Designing a nanobody against a bacterial GNAT family N-acetyltransferase

The target is a bacterial GNAT family N-acetyltransferase, possibly one domain of a larger protein: MDFKLKELGQDEFAFHLEDEGRNVGEITWTEMSDVMVVEYTFVEETLRHHGLAKKLLDRAAQYAREKGFKIEPVCSYAAVAFDRYKEYDDVKM

The starting design is a 118-residue nanobody: QVQLVESGGGLVQPGGSLRLSCAASGFTLSDARMNWYRQVPGQGLEWVTSISLAGYLTYADSVKGRFTVSRDNPKSTVSLQMNSLKPEDTGVYYCMATVYVGGSTEHWGQGTQVTVSS

Here is the predicted structure of the unmutated complex.
Amino acid sequence: MDFKLKELGQDEFAFHLEDEGRNVGEITWTEMSDVMVVEYTFVEETLRHHGLAKKLLDRAAQYAREKGFKIEPVCSYAAVAFDRYKEYDDVKM
Amino acid sequence: QVQLVESGGGLVQPGGSLRLSCAASGFTLSDARMNWYRQVPGQGLEWVTSISLAGYLTYADSVKGRFTVSRDNPKSTVSLQMNSLKPEDTGVYYCMATVYVGGSTEHWGQGTQVTVSS
Repeated sequence: MDFKLKELGQDEFAFHLEDEGRNVGEITWTEMSDVMVVEYTFVEETLRHHGLAKKLLDRAAQYAREKGFKIEPVCSYAAVAFDRYKEYDDVKM
Repeated sequence: QVQLVESGGGLVQPGGSLRLSCAASGFTLSDARMNWYRQVPGQGLEWVTSISLAGYLTYADSVKGRFTVSRDNPKSTVSLQMNSLKPEDTGVYYCMATVYVGGSTEHWGQGTQVTVSS
């Protein structure tokens, strides 16, 4: 399974998680100056409960660290994960 | 089924204004990222503006300060107010929806022509 960065518009991006060319999950954000507004996290129903949503968020957090961004966790998964795990405190708004 | 229908295009003089409308059906607007694209003669498809899922508005640099995008969820419409139009704004304007229901799917309208000419 591989992450692919997708440009959805000038300031709009997603990571797609691809398995043999299939998009099986995604995390989507809008970049507002130096903030990643994370708006959507999805994992294909048959692949849920395998930690893929967390892997998507971890990849987005890595991207934020590389760019010097902070994350605004608007989607429910990211919001809950940021409250639950301290490992995101360095990118938390 | 998802359907997007653009309207409001036409011929306008430089410096003029137009308001485009996109009527959406087959999905709830709040489940979608709504976009405007344009096909400029002699160039590829160009992203113009978006309304994110969270309602943030983003604009291409070439239109910032001149164009305003908005949505009316009860009426299932998206509007693009275009002010201070220039000849380089000439093109076919497309409404596009990325609908986030069990993944993401892209849906395109048929386009409306905008011509800015004296």

Residues are numbered sequentially along each chain, not by an antibody scheme. All structures and outcomes here are computed, so every effect on binding is a prediction.

The nanobody sits mainly on the target's strands. Its CDR1 residue R33 reaches target E12, T30 and E39. CDR2 lies over target E39, Y40, M32 and V37, CDR3 meets Y40 and E26, and the framework touches L8, G9 and Q10. Each change is made to the template, the best design so far.

What does R33L do? Binder R33 packs against target E12, forms salt bridges with E12 and E39, and hydrogen-bonds to T30.

Result: The design underperforms badly in silico, and no reliable pose emerges. Leucine has neither charge nor side-chain hydrogen-bond donors, so it probably leaves the two glutamates without their partner.

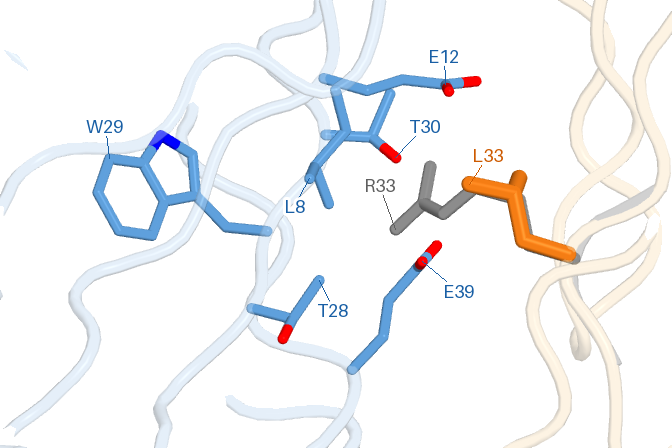
R33L laid onto the earlier pose near target E12, T30 and E39, with the old side chain gray, the new one orange and target residues blue. The close-ups each come from a single predicted structure, whose polar contacts are dashed; some don't hold up in repeat predictions, and the text doesn't count them.

What happens with Y100A, in CDR3? The binder's tyrosine rests against target Y40.

Result: It falls far below the template in silico, with no dependable placement. A methyl group likely cannot replace the broad contact of a ring.

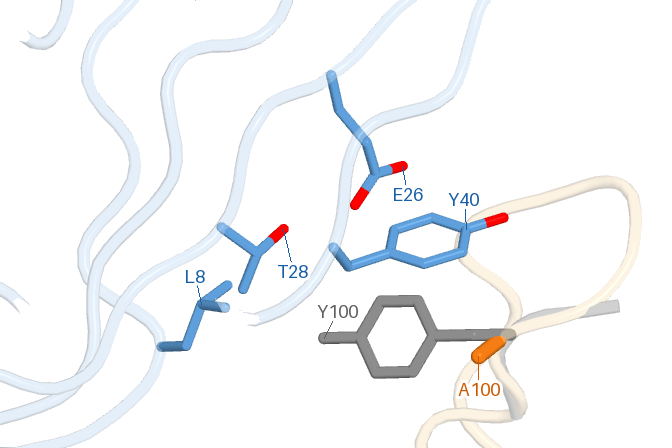
Y100A laid onto the earlier pose, near target L8, T28 and Y40.

How does S104Q fare? This CDR3 serine hydrogen-bonds to target E26.

Result: The design underperforms in silico, and its pose is uncertain. Glutamine can also donate hydrogen bonds, but may be too long for this spot.

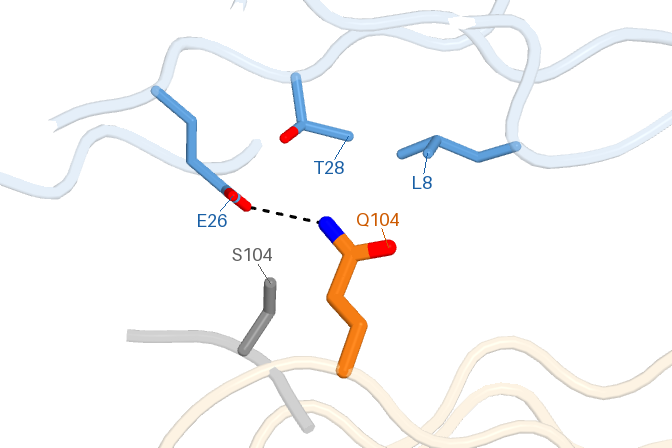
S104Q beside target L8, E26 and T28.

What about S52A, in CDR2? The serine's hydroxyl hydrogen-bonds to target E39.

Result: The design matches the template in silico, and the change is not kept. Alanine only grazes target E12, T30 and E39, suggesting that a small residue suffices without the hydrogen bond.

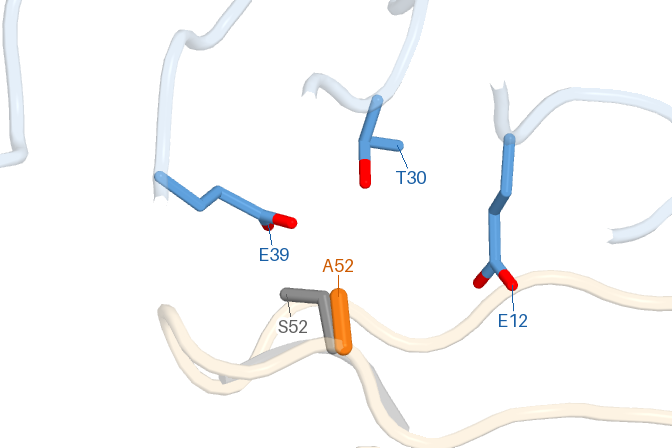
S52A beside target E12, T30 and E39.

What does Y100L do? Leucine replaces the binder ring that lies against target Y40.

Result: It underperforms in silico and yields no trustworthy pose. The setback is smaller than with alanine, so hydrophobic bulk may help, though a flat ring seems to fit better.

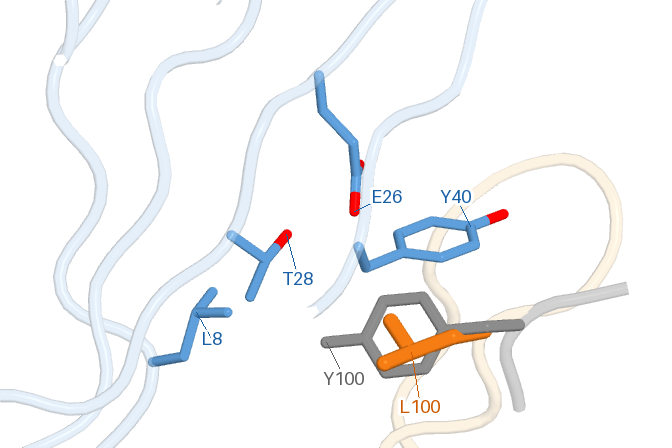
Y100L near target L8, T28 and Y40.

How does S52R fare? A long, positive side chain replaces the serine bonded to target E39.

Result: In silico, the design underperforms, with no settled pose. Despite the nearby acids, arginine may be too large here, next to the binder's own R33.

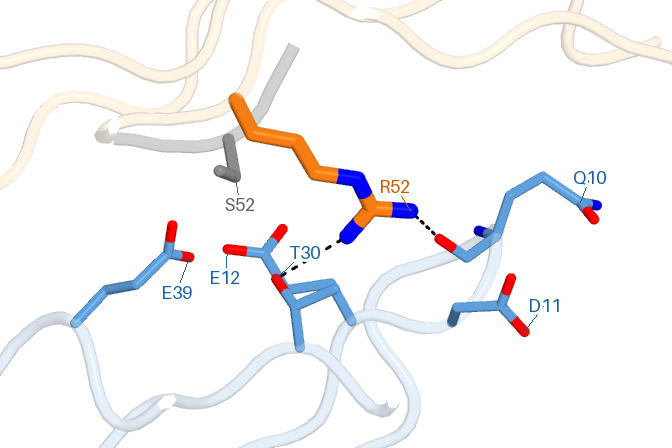
S52R near target E12, T30 and E39.

What happens with L57M? This CDR2 leucine only brushes target M32.

Result: The design ties with the template in silico and is not carried forward. Methionine makes equally little contact, so the position seems peripheral. The hydrogen bond from binder S104 to target E26 also disappears, at no evident cost.

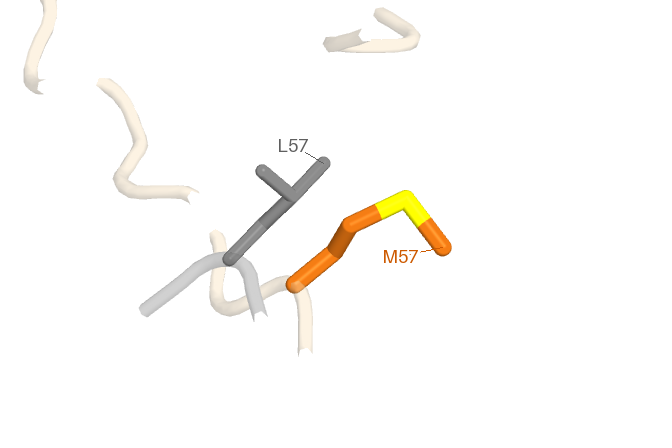
L57M, with no target residue close enough to be drawn.

What does T98I do? This CDR3 threonine has no consistent contact with the target.

Result: The design outperforms by a wide margin in silico and becomes the template. I98 packs against target L8, and binder R33 gains a hydrogen bond to the backbone of target Q10. Isoleucine keeps threonine's branched shape but is longer and nonpolar, which probably lets it cover the leucine.

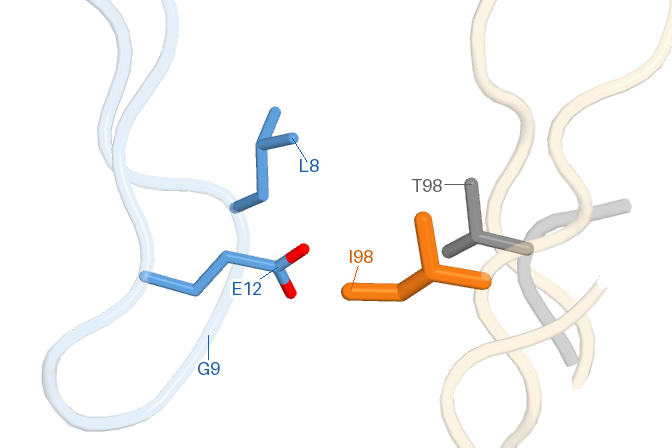
T98I beside target L8, G9 and E12.

How does S52R fare with I98 in place? The serine still hydrogen-bonds to target E39.

Result: Again it underperforms in silico. Arginine lies against target T30 and M32, while binder L53 loses contact with Y40, and A54 loses its packing and backbone hydrogen bond with E39. The bulky side chain appears to push CDR2 out of place.

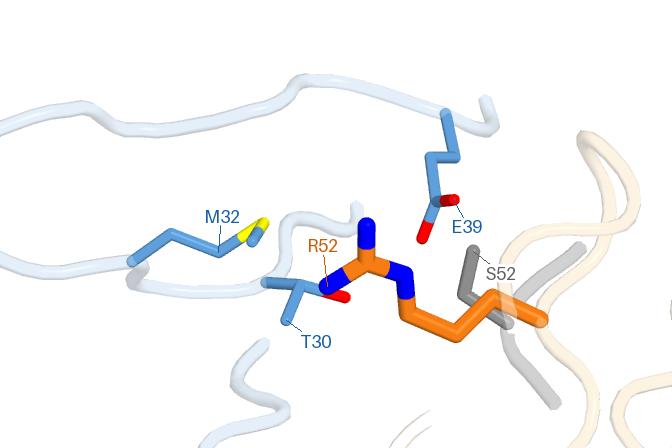
S52R beside target T30, M32 and E39.

What about G102W? In the template, this CDR3 glycine makes a backbone hydrogen bond to target Y40.

Result: The design underperforms heavily in silico. Tryptophan packs against target F42 and R48, and binder A54 reaches V74, but both position 102 and L53 lose their contacts with Y40. The new packing probably comes at the price of the loop's close fit.

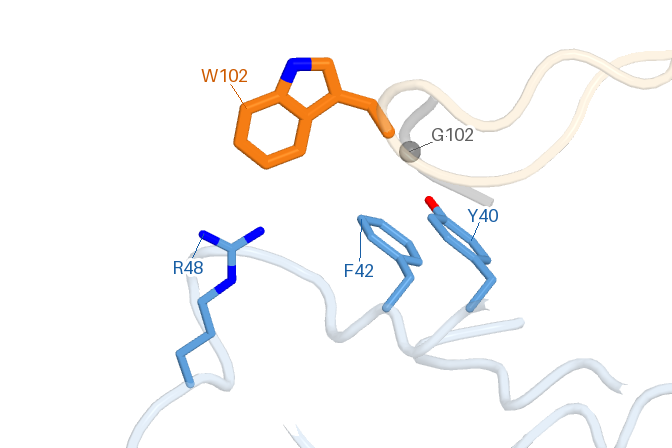
G102W among target Y40, F42 and R48.

What does L53I do? This CDR2 leucine packs against target E39 and Y40, and its backbone hydrogen-bonds to E39.

Result: The template outperforms this design in silico. Isoleucine keeps only the packing on E39. Branching closer to the backbone may disturb the loop enough to break the hydrogen bond.

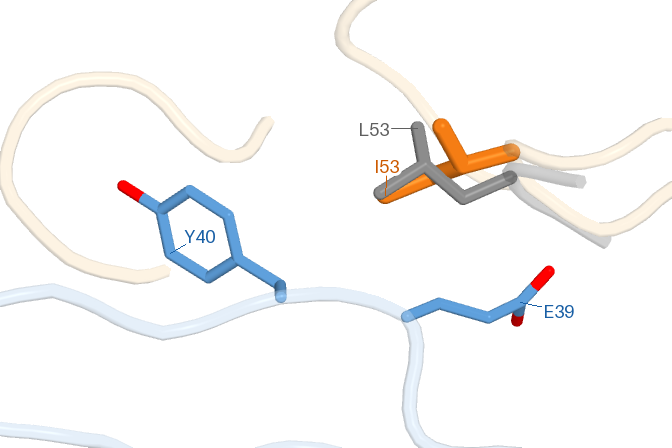
L53I beside target E39 and Y40.

What happens with A54K? Binder A54 packs against target E39 and bonds to it through the backbone.

Result: It underperforms sharply in silico. Lysine keeps both contacts and adds packing on target V74, so the contacts do not explain the loss. No salt bridge appears, and confining an unpaired charge could be costly.

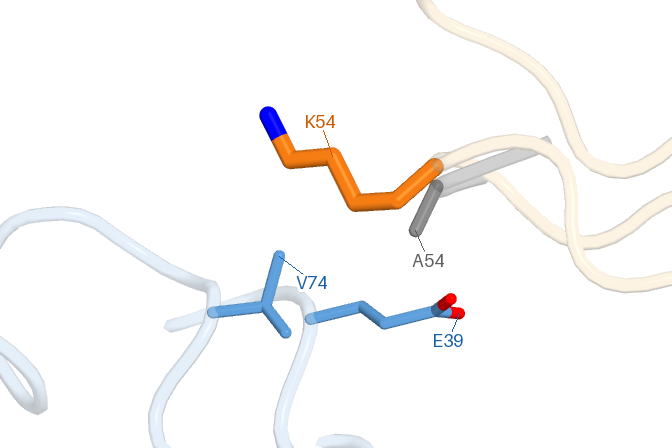
A54K beside target E39 and V74.

How does I98A fare? The binder's isoleucine sits against target L8.

Result: In silico, the design drops far behind the template and has no reliable pose. Like threonine, alanine probably offers too little nonpolar surface to cover L8.

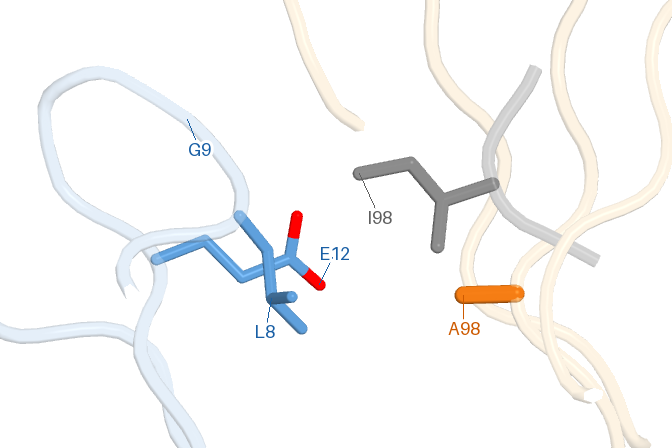
I98A near target L8, G9 and E12.

What does Y100F do? In the current template, binder Y100 packs against target L8, T28 and Y40 and hydrogen-bonds to E12.

Result: This design outperforms in silico and becomes the template, carrying T98I+Y100F. Phenylalanine keeps all three packing contacts and gives up the hydrogen bond. With the alanine and leucine results, this suggests that the ring is what counts. The hydroxyl may cost more to bury than its bond repays.

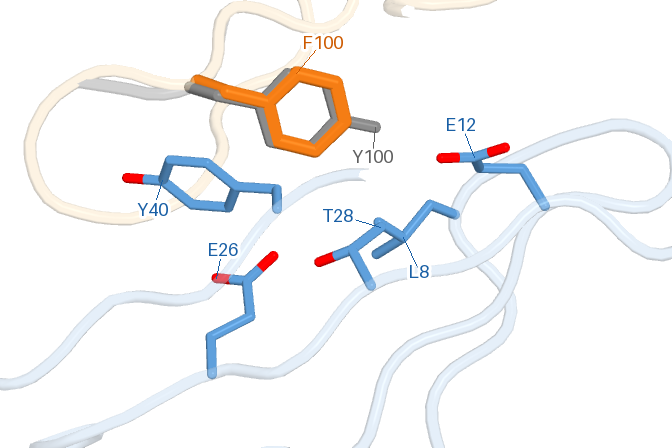
Y100F among target L8, E12, T28 and Y40.

What about L53S? Binder L53 now packs against target E39 and keeps its backbone hydrogen bond there.

Result: The design underperforms by a long way in silico, and its placement is unresolved. Serine could make the same backbone bond, so the likelier loss is leucine's packing, which may hold the loop in position.

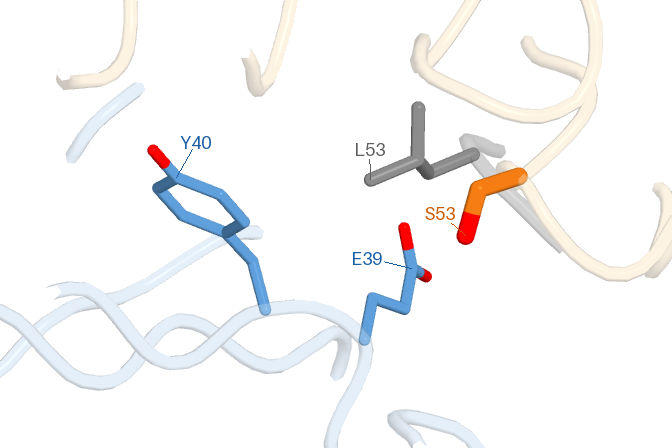
L53S near target E39 and Y40.

How does G102D fare? The glycine's backbone hydrogen-bonds to target Y40.

Result: It strongly underperforms in silico, with no dependable pose. Aspartate brings negative charge toward an acidic surface. Since tryptophan also loses ground, the loop may simply need glycine's small size or flexibility.

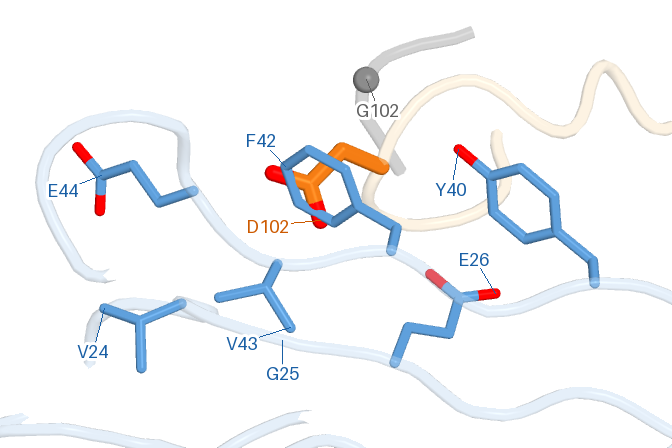
G102D laid onto the earlier pose, near target E26, Y40, F42 and E44.

The best design overall is T98I+Y100F, which far outperforms the start in silico and has a confidently predicted interface: QVQLVESGGGLVQPGGSLRLSCAASGFTLSDARMNWYRQVPGQGLEWVTSISLAGYLTYADSVKGRFTVSRDNPKSTVSLQMNSLKPEDTGVYYCMAIVFVGGSTEHWGQGTQVTVSS

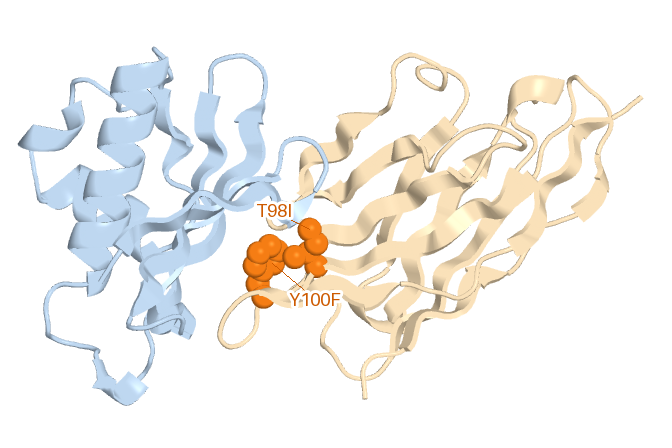
The final complex, with the target pale blue, the binder pale orange, and the changed side chains, I98 and F100, as orange spheres.

What does this target want from a binder? The predictions favor nonpolar cover for the patch around target L8, T28 and Y40, with isoleucine at binder position 98 and an aromatic ring, preferably phenylalanine, at 100. Alongside, they favor arginine at 33, which in the final model forms a salt bridge with target E12 and hydrogen-bonds to T30 and the Q10 backbone.

They also favor loops that lie close enough to bond through their backbones. In CDR2, that means a small residue at 52, leucine at 53 and alanine at 54, against target E39. In CDR3, it means glycine at 102 against target Y40, with serine preferred to glutamine at 104 by E26. Binder W47, Y56 and G103 also touch the target but are untested, while 57 accepts leucine or methionine.

The predictions argue against shrinking 53, 98 or 100, replacing R33 with a nonpolar residue, and putting bulk or charge at 52, 54 or 102. Although the surface is acidic, neither added arginine nor added lysine improves predicted binding at the positions tried.